Side-chain changes in a minibinder against a cupin domain protein

The target is an (S)-ureidoglycine aminohydrolase cupin domain-containing protein from Gammaproteobacteria.

Target sequence: MKLVETQDVNAYEPPAHFGVSCVKIQGEETGLTKFWQGLSTFEADGGADWQYGAGTFGAETEKTYFVVEGEITVENEAGEQFVAGPQASISMLPNEKRKMWVSGGSKAVVLVTITAPNA

Starting binder sequence: GTLTRKERNALYKVLEESVEQAIAQGKSEAGIAFIQEAQFIVYQAFMNNIPIALEDAEAILEGVEEVMNGDLDEETQEEVEDLLEEVKEREEQ

Backbone model:
């Protein structure tokens, strides 16, 4: 088992994301083989553009958002919107093309859990 | 030279759109795999803070054009052409 403090991990910026600093806190480096976890800190105008349409890289993953702070909105291809505040969780299934943005007027902190691509 | 962050995002967007269109249009298995592999390479560059060389971006974009053979939708084709022109111009500097 491995404990990770988020301040000890280097940040990265995922593709299609804006106004966010992400840290990978659990995954291959900590001995996990089936999924990984990141902590995403979004500015008040931050978000992620459309990703995970069928056949694209990562589209077969299962993913959740758990909101630690603030409020986000996730929109799917059908135009359905899901608003999540603190302690809410959203599941994103394989091939569900979606985008998200901060919608609460202040920063948001989101715990991301995602299956390892091509695992 | 290497791509800027704006250019890397544009490249990733084009690859995502091109994979979807290649599959929907029934392009060859090898052609779809080329675009999917390119998307993976660009994803890994983002996730590991690895720069993408202008030459590699050019090769990827030219490969997308070869696979799609003029069958990209108008918006995606314009994005490919704009990014390819920008990359080629910067390589000459």
């Amino acid at each position: 088992m491995k404990l990770v403090e988020t301040q000890d991990v280097n940040a990265y910026e995922p593709p299609a994301h804006f106004g966010v600093s992400c840290v990978k806190i659990q995954g291959e480096e900590t001995g996990l083989t089936k999924f990984w976890q990141g902590l995403s800190t979004f500015e008040a105008d931050g978000g992620a553009d459309w990703q995970y349409g069928a056949g694209t890289f990562g589209a077969e993953t299962e993913k959740t958002y758990f909101v630690v702070e603030g409020e986000i909105t996730v929109e799917n291809e059908a135009g359905e919107q899901f608003v999540a505040g603190p302690q809410a969780s959203i599941s994103m299934l394989p091939n569900e093309k979606r985008k998200m943005w901060v919608s609460g007027g202040s920063k948001a902190v989101v715990l991301v859990t995602i299956t390892a691509p091509n695992a | 030279g290497t791509l800027t962050r704006k250019e890397r995002n544009a490249l990733y967007k084009v690859l995502e759109e091109s994979v979807e269109q290649a599959i929907a249009q029934g392009k060859s298995e090898a052609g779809i795999a080329f675009i999917q592999e390119a998307q993976f390479i660009v994803y890994q560059a983002f996730m590991n803070n690895i720069p993408i060389a202008l030459e590699d971006a050019e090769a990827i974009l030219e490969g997308v054009e070869e696979v799609m053979n003029g069958d990209l939708d108008e918006e995606t084709q314009e994005e490919v052409e704009d990014l390819l022109e920008e990359v080629k111009e910067r390589e000459e500097q």

Every structure and every statement about binding here comes from a prediction, and none was measured.

The first trial changed the binder's Phe46 to Tyr in helix 2, where the phenyl ring lay against Pro14 and Pro15 of a target loop. Computed binding went down sharply from that of the starting design. The variant could not be placed reliably on the target, so there were no new contacts to inspect. Tyrosine adds only a hydroxyl, which suggests that a large side chain with a polar tip fitted poorly beside these prolines.

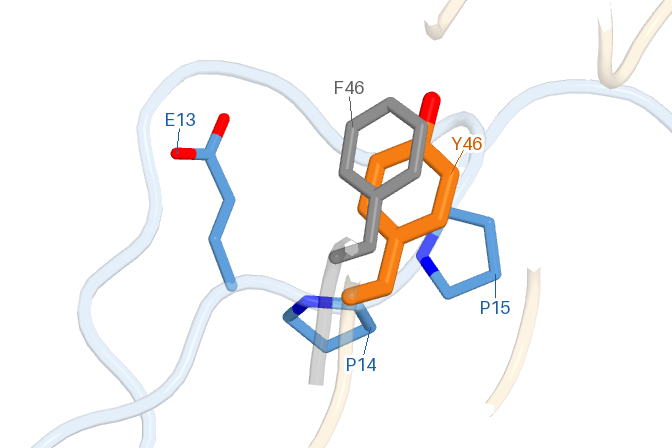
Phe46 to Tyr, with the old side chain in gray, the new one in orange, and target Glu13, Pro14 and Pro15 in blue. Throughout, dashed lines are the polar contacts of just the one model drawn; the text goes by what most predictions agree on, which may be fewer bonds.

The second trial, also made from the starting design, combined Tyr43 to Phe with Phe46 to His. Tyr43, about a turn from Phe46 along helix 2, had rested on target Pro15 and Phe57. The pair was predicted to weaken binding greatly, and no dependable bound structure emerged. A polar histidine ring against the prolines may have been the trouble, but this trial could not separate the two changes.

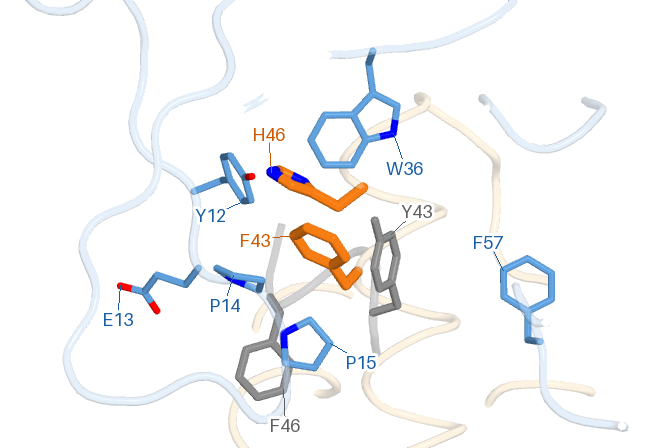
Tyr43 to Phe and Phe46 to His, near target Pro14, Pro15, Trp36 and Phe57.

Next came Asn49 to Glu, in a binder loop that only grazed the target's Ala11 and Tyr12. Predicted affinity was about the same, and the starting design remained the running best. Glutamate made equally faint contact with those residues, so its charge probably sat mostly in solvent.

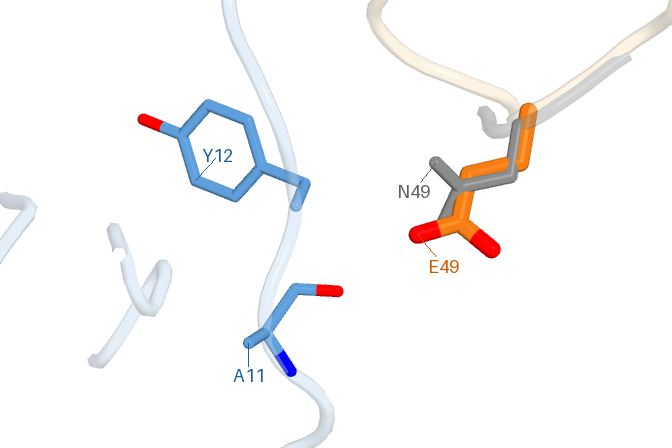
Asn49 to Glu beside target Ala11 and Tyr12.

The fourth trial changed the binder's own Tyr12 to Thr, in helix 1, where the ring had packed against target Pro15. Predicted affinity was far lower, with no clear placement of the binder. Aromatic faces pair well with proline rings, and a short, branched threonine probably could not cover the same surface.

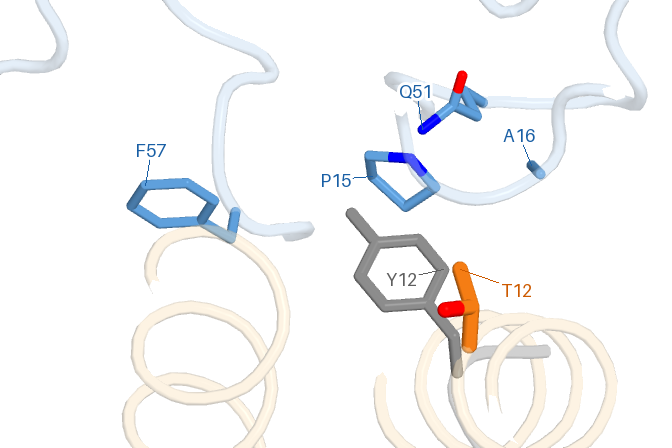
Binder Tyr12 to Thr, with target Pro15, Ala16, Gln51 and Phe57.

In the fifth trial the change was Asn49 to Lys, at the loop position bordering target Ala11 and Tyr12. It was predicted to strengthen binding, and this variant became the running best. Lysine only brushed Ala11, so the direct contacts did not explain the gain. A longer-range attraction to the target's Glu13 is one possibility.

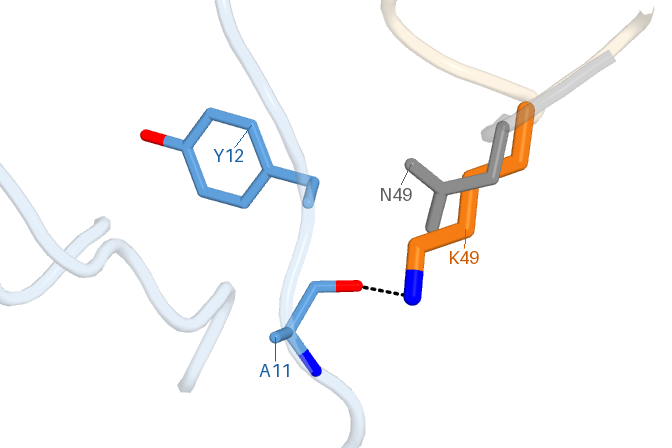
Asn49 to Lys beside target Ala11 and Tyr12.

With Lys49 in place, the sixth trial paired Lys13 to Glu with Tyr43 to Phe. Lys13, in helix 1, had been just within reach of target Asp49, while Tyr43 lay on target Pro15 and Phe57. Computed binding went down, and neither change was kept. Phe43 retained both packing partners, and binder Glu17 gained a salt bridge to target Lys97, but Glu13 now put a negative charge close to Asp49. Repulsion there was a plausible cause, though the pair alone could not establish it.

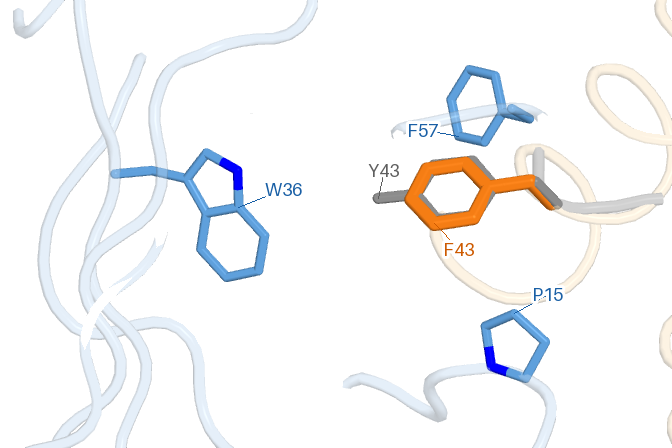
The Tyr43 to Phe change of this pair, with target Pro15, Trp36 and Phe57.

The seventh trial changed Tyr43 to Asp, replacing the ring that met target Pro15 and Phe57. This was predicted to impair binding. Aspartate still touched Phe57 but no longer reached Pro15. Elsewhere, binder Tyr12 picked up contacts with target Ala16 and Gln51, while binder Arg5 lost its salt bridge to target Glu13 and binder Glu16 stopped packing on Gln51. A small, charged group was probably a poor substitute for a ring on this nonpolar patch.

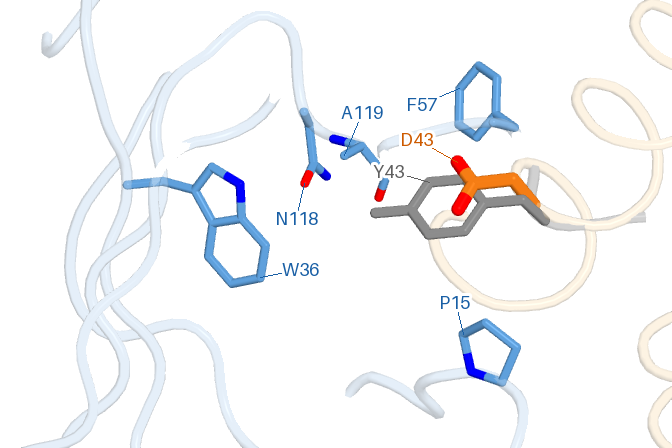
Tyr43 to Asp, with target Pro15, Trp36, Phe57, Asn118 and Ala119.

The eighth trial made the Lys13 to Glu change by itself, at the position skirting target Asp49. Predicted affinity was lower than for the running best. The glutamate again sat near the aspartate, and this time the loss could be assigned to position 13. Trading a weak attraction between opposite charges for a repulsion would account for it.

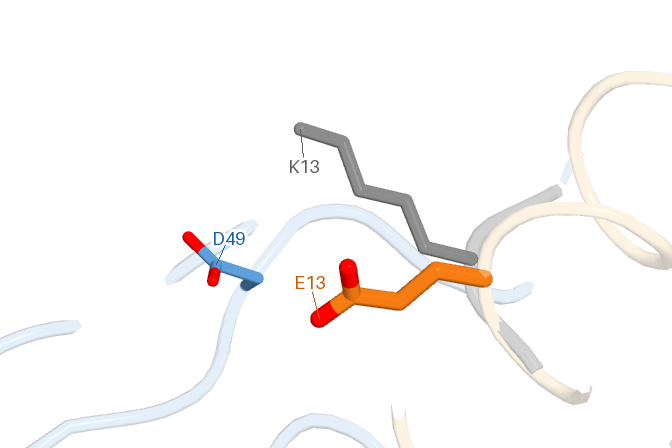
Lys13 to Glu opposite target Asp49.

The ninth trial changed Gln39 to Asp in helix 2. The glutamine had packed against target Phe57 and hydrogen bonded to its backbone. Computed binding went up, and Asp39 joined Lys49 in the running best. Aspartate kept the backbone bond without the packing. Binder Tyr12 gained packing on target Ala16 and Gln51 and a hydrogen bond to Gln51, while binder Glu16 lost its packing on Gln51 and its hydrogen bond to target Thr56, and binder Glu20 came away from Thr56. A short carboxylate is a good acceptor for a backbone NH, although the gain may also have come from the resettling of helix 1.

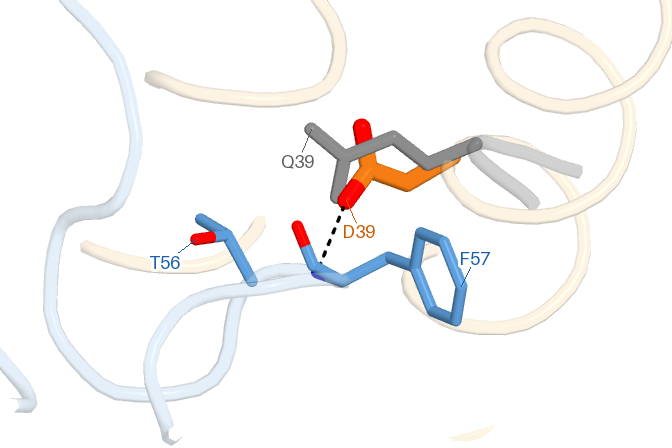
Gln39 to Asp next to target Thr56 and Phe57.

The tenth trial took binder Lys13, with its marginal contact to target Asp49, to Asn. The change was predicted to weaken binding, so lysine stayed. Asparagine made only a glancing contact with target Ala16. Since a neutral residue also fell short here, the positive charge near Asp49 was probably useful in itself, even without a close salt bridge.

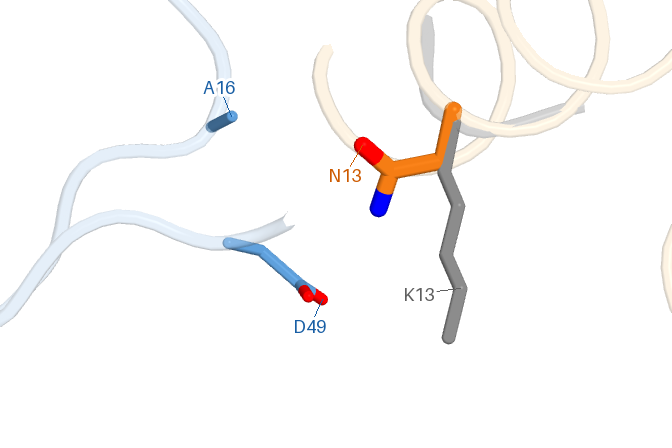
Lys13 to Asn, with target Ala16 and Asp49.

The eleventh trial changed Phe46 to Lys. In the running best, this ring rested on target Pro15. Computed binding fell steeply, and the prediction settled on no trustworthy arrangement of the two proteins. As with tyrosine and histidine, a sizeable side chain carrying a polar group may have been hard to accommodate against proline rings, which offer it no hydrogen bond partner.

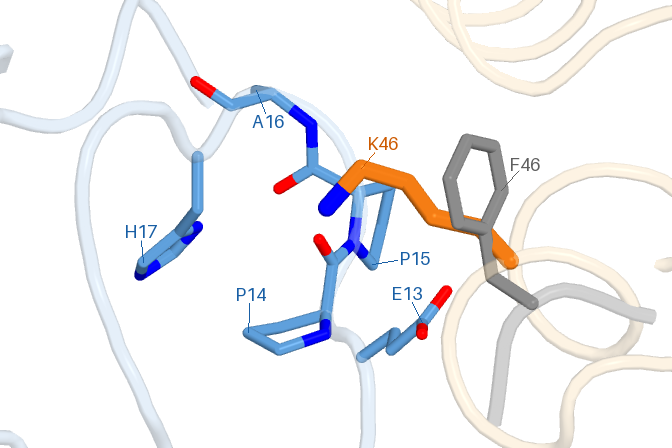
Phe46 to Lys, overlaid on the earlier design's pose, with the target loop from Glu13 to His17.

In the twelfth trial the change was Glu17 to Gln, at a helix 1 position that formed a salt bridge with target Lys97. Predicted affinity was essentially unchanged, and Glu17 was retained. Glutamine had no consistent contact with the target. The bridge apparently contributed little, as is common for exposed ion pairs that compete with water.

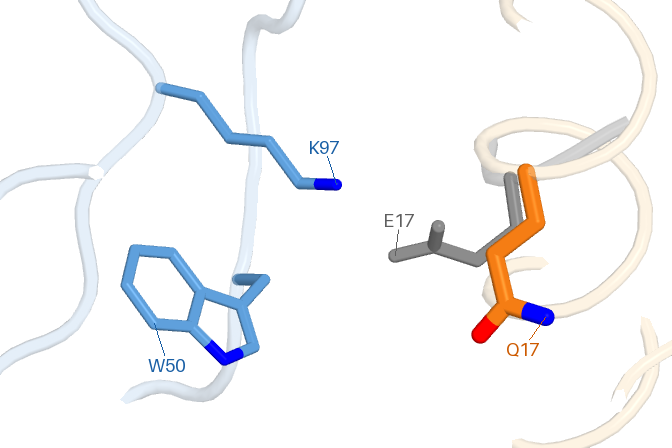
Glu17 to Gln, with target Trp50 and Lys97.

The thirteenth trial changed Met47 to Ile in helix 2, where methionine lay against the target's Tyr12, Pro14 and Trp36. Computed binding held about level, leaving the running best as it was. The shorter, branched isoleucine reached only target Tyr12. Either the other contacts were worth little, or another nonpolar side chain was enough at this spot.

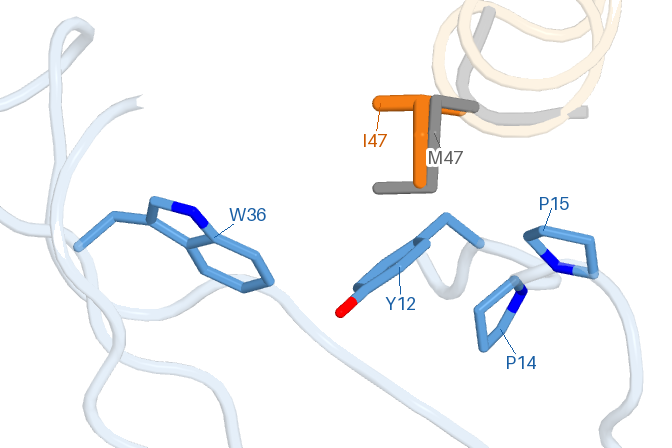
Met47 to Ile among target Tyr12, Pro14, Pro15 and Trp36.

The fourteenth trial changed Glu16 to Gln in helix 1. Glutamate had packed on target Thr56 and hydrogen bonded to the backbone of target Tyr52. The change was predicted to improve binding and was carried forward. Glutamine stayed on Thr56 but lacked the backbone bond, so the contacts gave no clear reason for the gain. Perhaps a neutral amide cost less to withdraw from water than a carboxylate did.

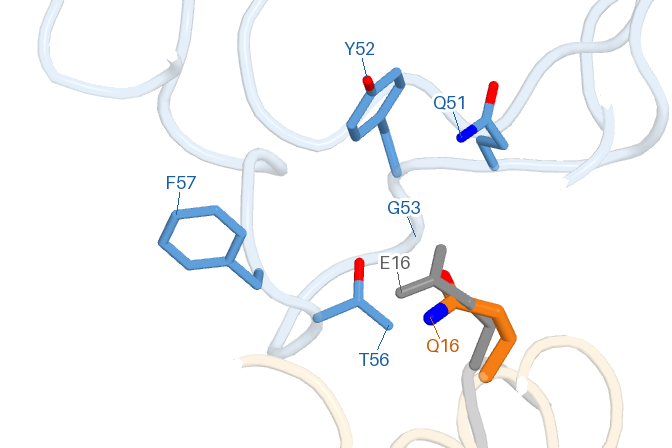
Glu16 to Gln, with target Gln51, Tyr52, Gly53, Thr56 and Phe57.

The fifteenth trial combined Phe40 to Lys with Phe46 to Ser, both in helix 2. Phe40 had leaned on target Phe57, and Phe46 on target Pro14 and Pro15. Predicted affinity was higher, and both changes entered the running best. Lys40 still packed on Phe57, presumably through its hydrocarbon stretch, and Ser46 touched Pro15. Binder Asn9 gained packing on target Ala16 and a hydrogen bond to the backbone of target His17, a bond that binder Arg5 lost, and binder Met47 now reached Pro15. A small serine may have let the target loop settle in a way that the larger polar residues could not. Neither change was tried alone, so the credit belongs to the pair.

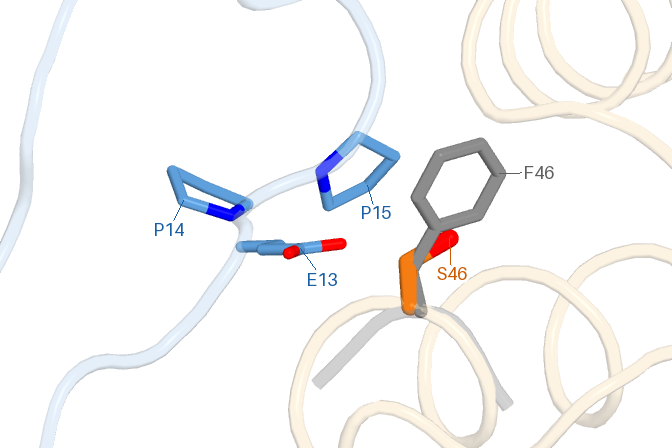
The Phe46 to Ser change of this pair, with target Glu13, Pro14 and Pro15.

The sixteenth trial changed binder Tyr12 to Arg. By then the tyrosine covered target Pro15, Ala16 and Gln51 and hydrogen bonded to Gln51. Computed binding dropped a long way. Arginine kept the Pro15 contact and a bond to Gln51, and even added one to the backbone of target Phe57. However, the packing on Ala16 and Gln51 disappeared, and binder Tyr43 lost its packing and hydrogen bond with target Tyr52. The extra polar contact apparently could not make up for the fit of the aromatic ring.

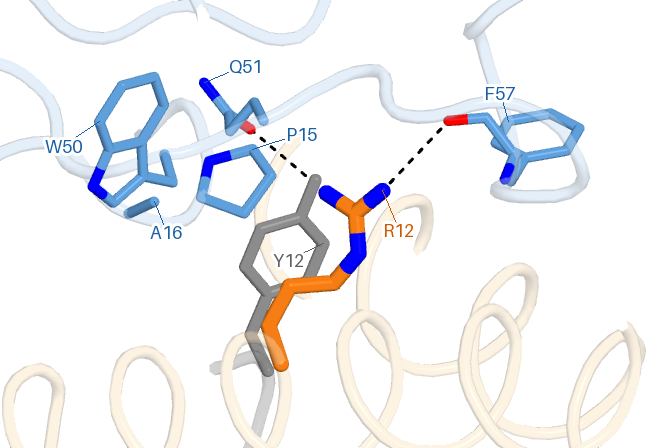
Binder Tyr12 to Arg, with target Pro15, Ala16, Trp50, Gln51 and Phe57.

The seventeenth trial made the Tyr43 to Phe change alone. The tyrosine lay against target Pro15, Tyr52 and Phe57, with a hydrogen bond to Tyr52. Predicted affinity hardly moved, and the running best kept Tyr43. Phenylalanine preserved all the packing and gave up only the hydrogen bond, suggesting that the ring mattered more than the hydroxyl. This also pointed toward His46 and Glu13 as the liabilities in the earlier pairs, although the surrounding sequence differed.

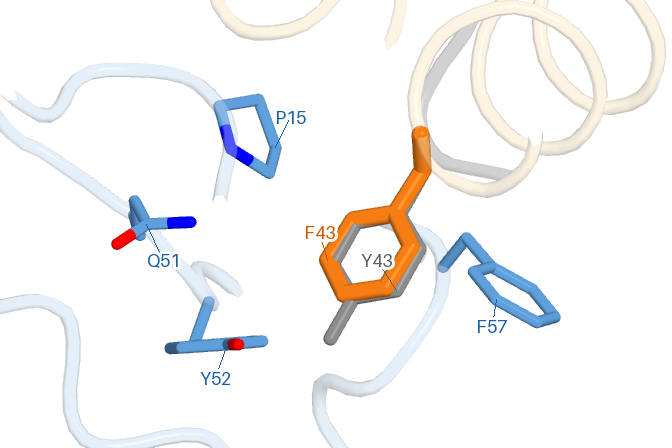
Tyr43 to Phe, with target Pro15, Gln51, Tyr52 and Phe57.

The eighteenth trial changed binder Tyr12 to Ser, replacing the ring that spanned target Pro15, Ala16 and Gln51. It was predicted to weaken binding and was not kept. Serine scarcely reached Pro15, binder Asn9 lost its packing and backbone hydrogen bond with Ala16, and binder Met47 slipped off Pro15. The tyrosine therefore seemed to help hold the target loop against its neighbours on the binder as well.

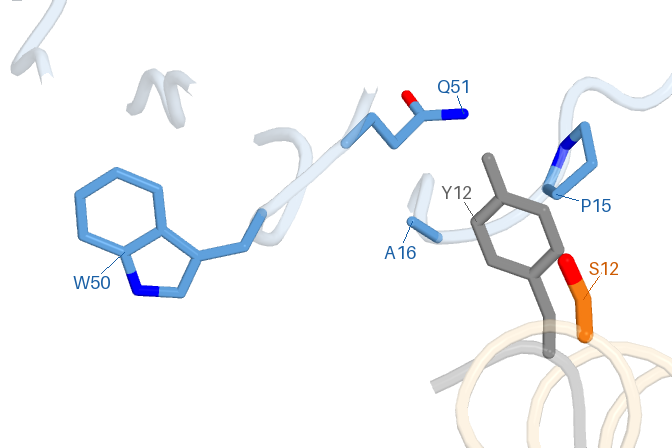
Binder Tyr12 to Ser, with target Pro15, Ala16, Trp50 and Gln51.

The best design overall was the one from the fifteenth trial, carrying Glu16 to Gln, Gln39 to Asp, Phe40 to Lys, Phe46 to Ser and Asn49 to Lys. Its predicted affinity was far higher than that of the starting design, and its interface was modelled with confidence.

Final binder sequence: GTLTRKERNALYKVLQESVEQAIAQGKSEAGIAFIQEADKIVYQASMNKIPIALEDAEAILEGVEEVMNGDLDEETQEEVEDLLEEVKEREEQ

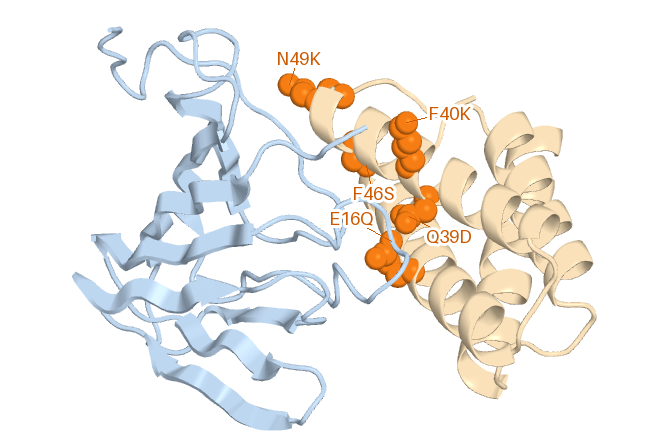
The whole final complex, with the target in pale blue, the binder in pale orange, and the side chains that differ from the start as orange spheres.

Against this target, the predictions favor a binder that sets aromatic rings against two loop segments, one around Pro15 and the other from Gln51 to Phe57. Binder positions 12 and 43 supplied those rings. Position 12 did best with tyrosine, since threonine, arginine and serine all lowered computed binding. Position 43 accepted tyrosine or phenylalanine but fared worse with aspartate. Around the rings, the final model had hydrogen bonds to the target backbone, from binder Asn9 to Ala16 and His17, from Gln36 to Gly55, and from Asp39 to Phe57.

The predictions also favor a short acceptor at binder position 39, a neutral amide at 16 against target Thr56, and lysines at 13 and 49, the former near target Asp49 and the latter resting on target Glu13 in the final model. Position 46 suited phenylalanine, or a small serine when accompanied by Lys40, while positions 17 and 47 tolerated conservative changes. They argue against removing either central ring, placing an acid opposite target Asp49, or pushing a large polar side chain from position 46 toward target Pro14 and Pro15.